Student: The target is a NusG-like N-terminal domain-containing protein from bacteria, perhaps one domain of a longer chain. Its sequence: MKWYVLYTRPHHERVVYERLLRKGFEVYLPLAVVWRQSTGRSRKASIPLFARHVFVHSYLEMYAHLELIGIPGVVRLLEDPQGEFLVVPEEEIRILRQLSGAGVPLGRAGYPTEGWHAQVVEGPLRGITGVIREGSQKTLLVPIHALRVSVTVEISPSQVMPCVDVWGRLTPSHCPTG
The binder is a 77-residue minibinder, and the starting design reads: DDNFYFDELEYMMDELGGSERQRRAYRKARRSRNPRRARRAYLAALEAYYERADRGEEVDEEDLLFFFIAALEAEDQ

Computed backbone of the complex, before any changes:
């Protein structure tokens, strides 16, 4: 089984998620916790981390893709540049679950093109690797390579450790970490 | 999550600048803490909105917000 991405009509993420569950699919809708001030009071709310995106775990064999795109609110399965259905690695789904499950505010950013690899060494996000940009050391950019975007999270500099090569040099964001 | 659909409505009002009447209806509905009714209202609003949009009617997201609030008020009766 692999993780695929359903692209939905606007505001259909939640209903598509529930429709998939009712059909017996393993499905994931990552939510971001945000702070809202609607009546002079701050409170936490959860909104889809990736608007119009719902993740489904499937074999996608025979007519399964036709069943998925037939669900009301689904526009299409996302494809990679080669025209194959886009696959999200299991590790990236695990990272998203850890980020979403930490209960901290999350954001989105572009795919990192500059900065240095770092790893979270304490707290609920321990073990996650991401990118810290020069001058923005309070924000960890966690790349989701399948989607070519980042999830951002606020961190303390004491919670992260720079990744270094065998020579003790910082690992630039454009270099593979393995 | 009990607030699954209420959170979406709050987000929409913040993005679209919901009226005070709409915000009052939202606060009343959210205090009831009835997630099943919120879900039904949300589905009804989407159905009404996209049924019109699919027929080629000019509708926008403010219309969707209006439908959602109206459906919530109907669920309170």
């Amino acid at each position: 089984m692999k993780w695929y991405v359903l692209y939905t009509r606007p505001h259909h993420e939640r209903v598509v998620y529930e429709r998939l569950l009712r059909k017996g699919f393993e499905v994931y809708l990552p939510l971001a916790v945000v702070w809202r001030q609607s009546t002079g009071r701050s409170r936490k709310a959860s909104i889809p981390l990736f608007a119009r995106h719902v993740f489904v775990h499937s074999y996608l064999e025979m007519y399964a893709h036709l069943e998925l795109i037939g669900i009301p609110g689904v526009v299409r399965l996302l494809e990679d540049p080669q025209g194959e259905f886009l696959v999200v690695p299991e590790e990236e789904i695990r990272i998203l679950r850890q980020l979403s499950g930490a209960g901290v505010p999350l954001g989105r950013a572009g795919y990192p093109t500059e900065g240095w690899h770092a790893q979270v060494v304490e707290g609920p996000l321990r073990g996650i690797t991401g990118v810290i940009r020069e001058g923005s050391q309070k924000t960890l950019l966690v790349p989701i390579h399948a989607l070519r975007v980042s999830v951002t999270v606020e961190i303390s500099p004491s919670q992260v450790m720079p990744c270094v090569d065998v020579w003790g040099r910082l690992t630039p964001s454009h270099c593979p970490t393995g | 999550d009990d607030n699954f659909y209420f959170d979406e409505l709050e987000y929409m009002m913040d993005e679209l600048g919901g009226s005070e009447r709409q915000r009052r209806a939202y606060r009343k509905a959210r205090r009831s803490r009835n997630p099943r009714r919120a879900r039904r209202a949300y589905l009804a609003a989407l159905e009404a909105y996209y049924e019109r949009a699919d027929r080629g009617e000019e509708v926008d997201e403010e219309d969707l917000l209006f439908f959602f609030i109206a459906a919530l008020e109907a669920e309170d009766q």
Where on the target does it sit?

Tutor: On a largely basic patch. The target offers loop residues R9, P10 and H11, then H12, R14, V15 and E18 on a helix. Beside them lie strand residues V34 and A45 to P48, and loop residues R36, S38, T39, R43 and K44. The binder's helices 1 and 3 make most of the contacts, while helix 4 reaches H11. Everything said here about binding comes from computed structures, not from measurements. Each step changes the reference, meaning the best design so far, and at first that is the starting design.

Student: Is the trio Y11→N, R30→Q and L43→R, in helices 1, 2 and 3, an upgrade over the reference for binding?

Tutor: No, it's a large predicted downgrade, so the reference stays. In the reference, the binder's Y11 packs against the target's R36 and I47, L43 packs on V15, and R30 sits near R43, a like charge. With all three mutations the model finds no placement it trusts, so there are no new contacts to read. Putting a charged arginine where leucine met V15 may hurt, but the step can't separate the three.

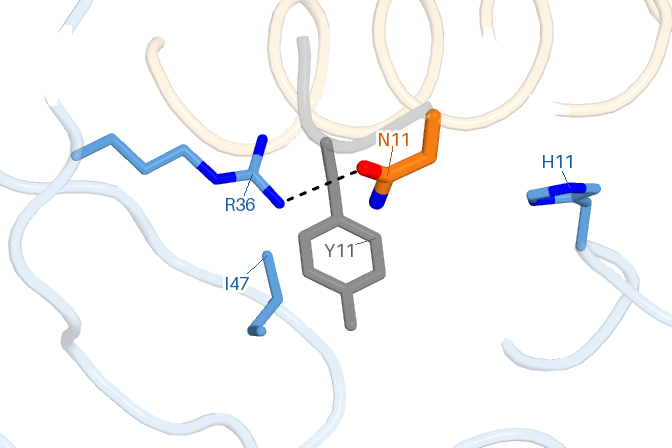
Close-up of Y11→N, with the old side chain in gray, the new one in orange and the target's H11, R36 and I47 in blue. In every panel, a dashed line is a polar contact in that particular model; the text goes by what most predictions agree on, which may be fewer bonds.

Student: Could you give me your verdict on F4→Y, in helix 1: a help, a hindrance, or neither?

Tutor: A hindrance, by the prediction, and the reference is kept. F4 packs on the target's R14 and L29, and its backbone hydrogen-bonds to R14. Y4 still packs on R14 but now meets L31 and P48, and that backbone bond is gone. Nearby, the binder's E8 loses its salt bridge with R14. Losing that charge pairing is a plausible reason for the drop.

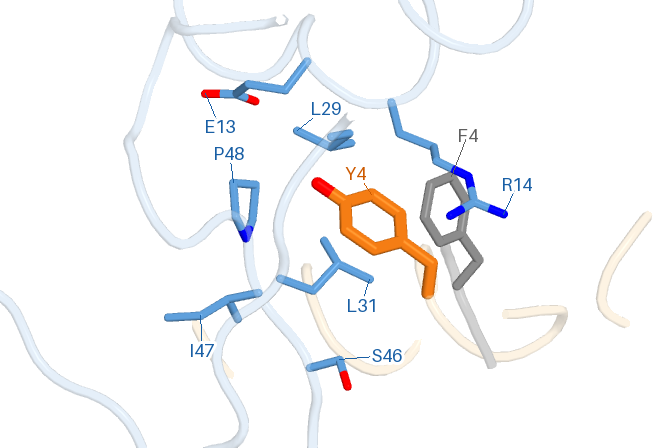
Close-up of F4→Y near the target's R14, L29, L31 and P48.

Student: Up, down, or flat: binding after Y11→E, in helix 1?

Tutor: Down, and by a lot, in the prediction. The reference doesn't change. Y11 packs on the target's R36 and I47, whereas with E11 the model commits to no pose. Glutamate could in principle suit R36, but it is a poor partner for greasy I47, which may be what counts.

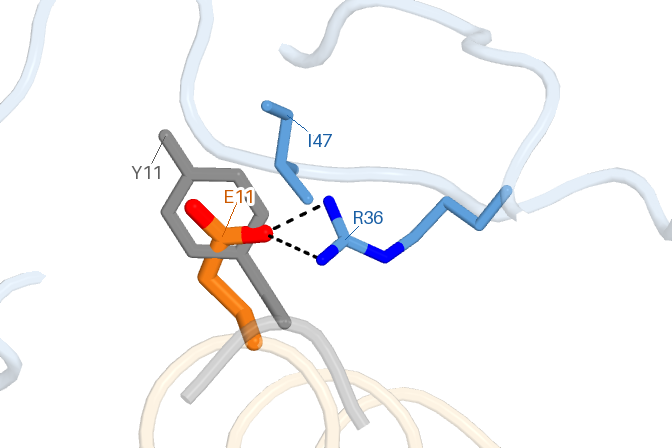
Close-up of Y11→E beside the target's R36 and I47.

Student: Were the binder to carry E61→I, in helix 4, how would it fare against the reference?

Tutor: Likely much worse, so the mutation is dropped. E61 packs on the target's H11 and hydrogen-bonds to it. With I61 no reliable placement emerges. Isoleucine has no polar group to offer the histidine, which probably matters here.

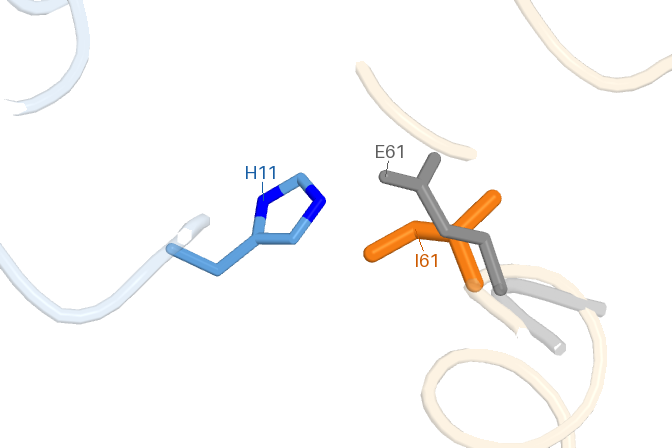
Close-up of E61→I at the target's H11, with the variant laid onto the earlier design's pose.

Student: What happens to binding when the binder carries F4→Y and E8→Y in helix 1 together with Y42→F in helix 3?

Tutor: Binding probably improves, and this triple mutant becomes the reference. Y4 packs on the target's R14 and P48. Y8 gives up E8's salt bridge with R14 but keeps a hydrogen bond to H11 and packs on it. F42 still packs on H11, without Y42's hydrogen bond to the H11 backbone or its contact with V15. Contacts from D7 to S46 and from M12 to H11 also go. That list is no clear gain, so it doesn't explain the result. F4→Y alone was predicted to hurt, so its value seems to depend on its companions.

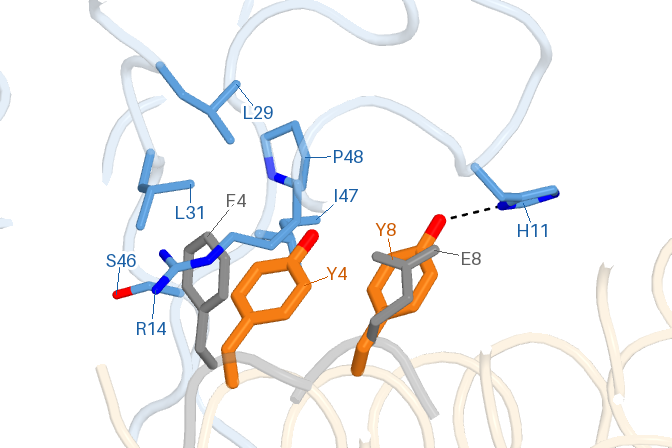
Close-up of F4→Y and E8→Y near the target's H11, R14, I47 and P48.

Student: Does Y50→D, in helix 3, raise, lower, or preserve binding?

Tutor: It raises it, according to the prediction, and D50 joins the reference. Y50 packs on the target's R9 and H12 and hydrogen-bonds to the P10 backbone. D50 forms a salt bridge with R9 and a hydrogen bond to H12. Elsewhere, Y11 now reaches V34 and L46 reaches H11, while Y4 leaves P48. An acid facing a basic arginine is the likely benefit.

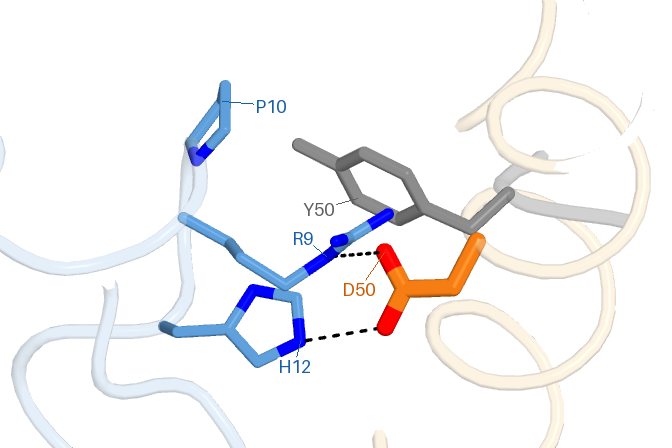
Close-up of Y50→D beside the target's R9, P10 and H12.

Student: Is the set Y5→W, L46→F and E61→K, in helices 1, 3 and 4, an upgrade over the reference?

Tutor: No, it's predicted to be a large downgrade, and the reference stands. W5 keeps Y5's packing on the target's R14 and V15 but loses its packing and hydrogen bond with E18. F46 holds the same neighbors as L46: H11, H12 and V15. K61 still packs on H11. Further off, Y11 loses V34, and both F42 and L43 lose V15, while Y49 gains H12. A lysine brought to a basic patch is one suspect, but the three mutations came together, so none can be blamed.

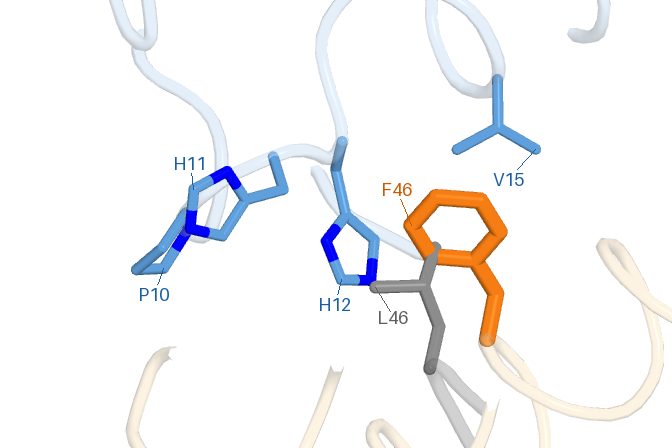
Close-up of L46→F against the target's H11, H12 and V15.

Student: Your verdict on F42→Q, in helix 3: a help, a hindrance, or neither?

Tutor: A hindrance, the model predicts, so F42 stays in the reference. F42 packs on the target's V15, while Q42 only brushes H11. E61 does gain a hydrogen bond to H11, but that doesn't rescue the design. A polar chain is probably a weak substitute for an aromatic ring beside valine.

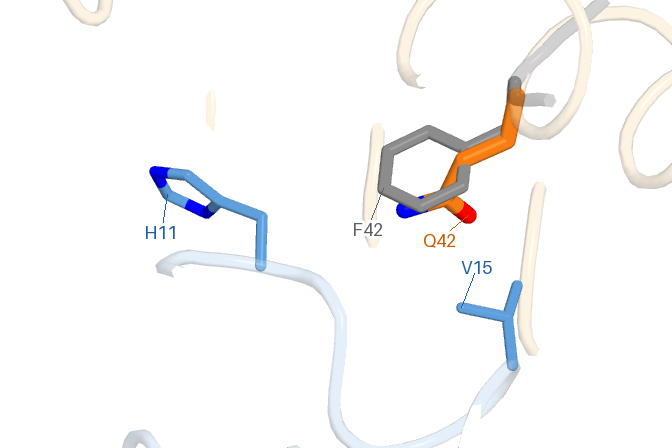
Close-up of F42→Q near the target's H11 and V15.

Student: Up, down, or flat: binding after Y5→D, in helix 1?

Tutor: Up, in the prediction, and D5 enters the reference. Y5 packs on the target's R14, V15 and E18 and hydrogen-bonds to E18, yet D5 holds no steady contact at all. Other residues shift: Y4 packs on S46 and hydrogen-bonds to its backbone, and Y8 packs on H11, while F42 and L43 let go of V15. These changes don't plainly explain the gain, and an acid near E18 isn't an obvious choice.

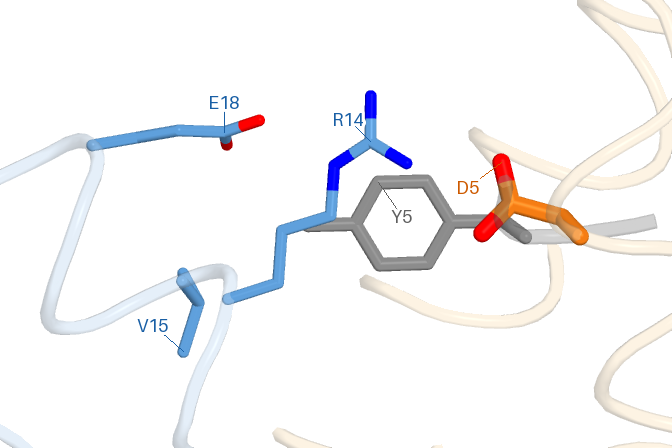
Close-up of Y5→D beside the target's R14, V15 and E18.

Student: Were the binder to carry E10→Q, R23→E and L46→H, in helices 1, 2 and 3, how would it fare?

Tutor: Likely much worse than the reference, which is retained. E10 and R23 make only glancing contact, E10 with the target's T39 and R43, R23 with S38. Their replacements hold nothing steady. H46 keeps L46's packing on H12 and V15 and even adds a hydrogen bond to the H11 backbone. Meanwhile Y4 loses its bond to S46, and Y11 loses V34. The contacts at 46 give no reason for the fall, and the grouping hides which mutation matters.

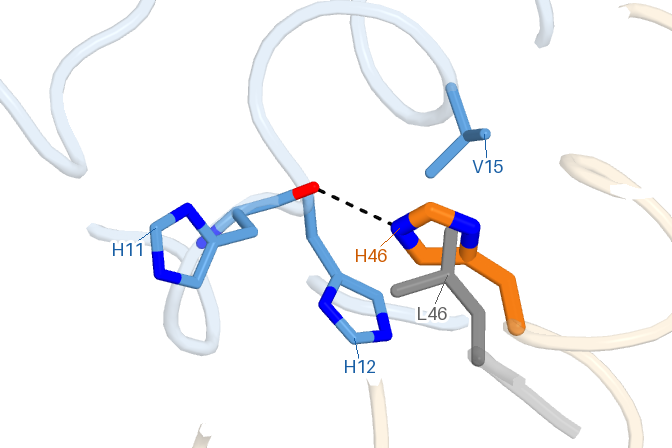
Close-up of L46→H at the target's H11, H12 and V15.

Student: What happens to binding when the binder carries F42→Y, in helix 3?

Tutor: Binding probably stays level, so the reference keeps F42. F42 packs on the target's H11, while Y42 hydrogen-bonds to the H11 backbone instead. Both side chains are aromatic, which may be why one contact can stand in for the other.

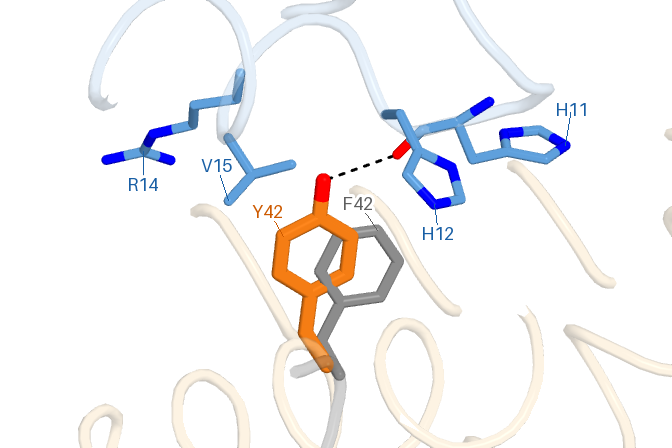
Close-up of F42→Y near the target's H11, H12, R14 and V15.

Student: Does Y11→M, in helix 1, raise, lower, or preserve binding?

Tutor: It lowers it, and steeply, by the prediction. Y11 remains in the reference. Y11 packs on the target's V34, R36 and I47. M11 keeps R36 and I47 but loses V34. Around it, Y4 drops its hydrogen bond to the S46 backbone and Y8 moves from I47 to P48, though Y4 gains L31 and D7 gains A45. Methionine is greasy but not aromatic, so the ring itself may matter here.

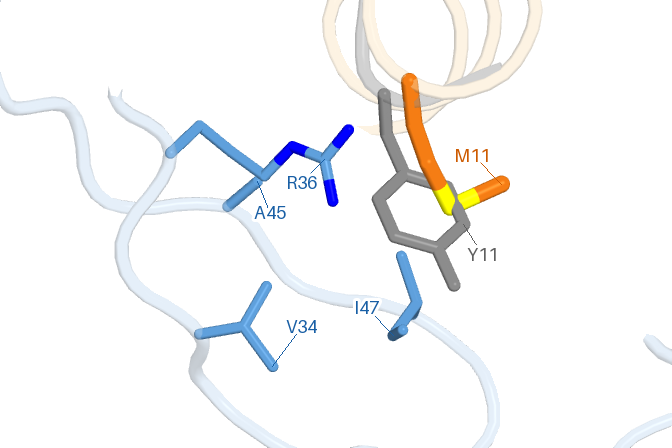
Close-up of Y11→M against the target's V34, R36 and I47.

Student: Is the combination E10→P, F42→L and L64→H, in helices 1, 3 and 4, an upgrade?

Tutor: No, it's a large downgrade in the prediction, and the reference is unchanged. F42 and L64 both pack on the target's H11, and E10 grazes T39 and R43. The combined mutant gets no dependable pose. F42→L gives up an aromatic ring, a possible cost, but nothing here isolates it from the other two.

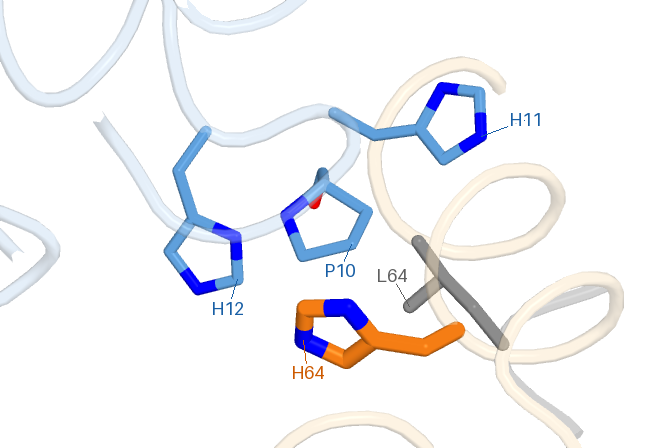
Close-up of L64→H near the target's P10, H11 and H12, with the variant laid onto the earlier design's pose.

Student: Your verdict on D50→H, in helix 3: a help, a hindrance, or neither?

Tutor: A serious hindrance, as predicted, so D50 is kept. D50 has its salt bridge with the target's R9, plus packing and a hydrogen bond with H12. With H50 the model can't place the binder confidently. Histidine lacks aspartate's negative charge, so the pairing with R9 is probably what is missed.

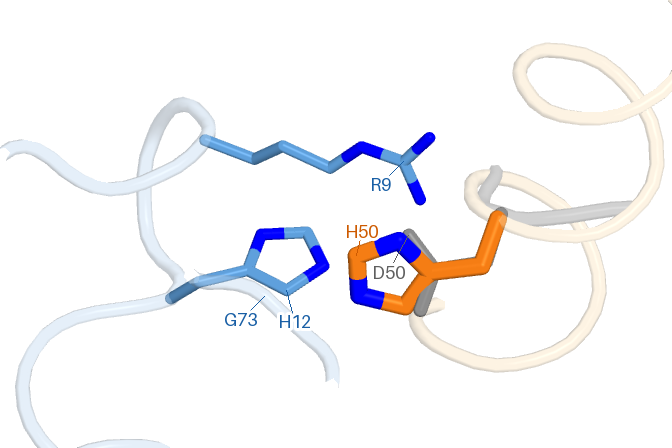
Close-up of D50→H beside the target's R9, H12 and G73, with the variant laid onto the earlier design's pose.

Student: Up, down, or flat: binding after E61→G, in helix 4?

Tutor: Down, in the prediction, and E61 stays. E61 hydrogen-bonds to the target's H11 and packs on it, while G61 hardly reaches it. Y4 also loses S46 and Y8 loses I47, though D7 gains A45 and L43 gains V15. Glycine has no side chain to offer H11, which likely explains much of the loss.

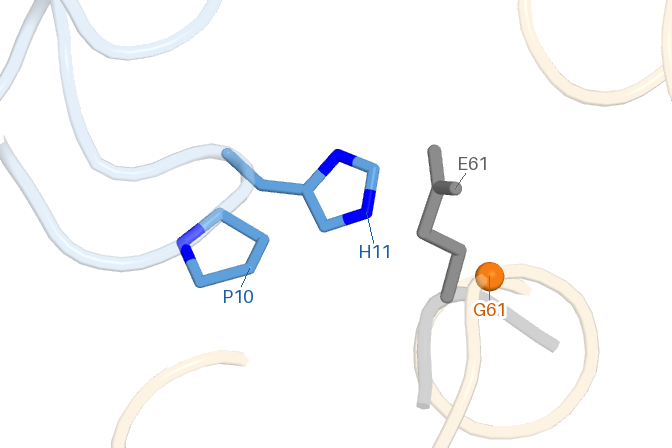
Close-up of E61→G at the target's P10 and H11.

Student: Which design ends up best?

Tutor: The reference carrying F4→Y, Y5→D, E8→Y, Y42→F and Y50→D, predicted to bind far better than the start. Its sequence: DDNYDFDYLEYMMDELGGSERQRRAYRKARRSRNPRRARRAFLAALEAYDERADRGEEVDEEDLLFFFIAALEAEDQ

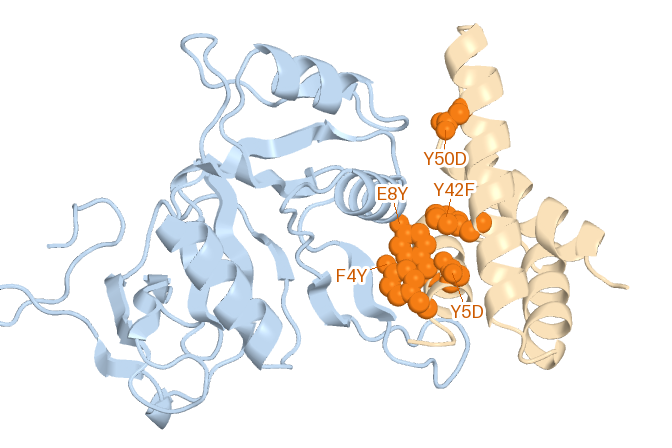
The whole final complex, with the target in pale blue, the binder in pale orange and the side chains that differ from the start as orange spheres.

Student: So what does this target want from a binder?

Tutor: The predictions favor these choices. At 11, keep tyrosine against V34, R36 and I47: asparagine (in a group), glutamate and methionine all come with large losses. At 50, put an acid facing R9 and H12, since aspartate beats both tyrosine and histidine. D54 also pairs with R9, and D14 with R36, though neither was varied. At 61, keep glutamate for H11, and avoid isoleucine or glycine; lysine fell only within a group. At 42, use an aromatic: phenylalanine and tyrosine look equal, and glutamine is worse.

Other lessons are softer. Tyrosines at 4 and 8 do well together with F42, but tyrosine at 4 alone hurt the starting design. Aspartate at 5 helps for reasons the contacts don't show. Leucines at 46 and 64 touch the histidine stretch, and changes there failed only in company, so keeping them is the cautious choice. Overall, favor acids opposite the arginines and aromatic rings along the H11 and I47 surfaces, and be wary of adding positive charge to a patch already rich in it.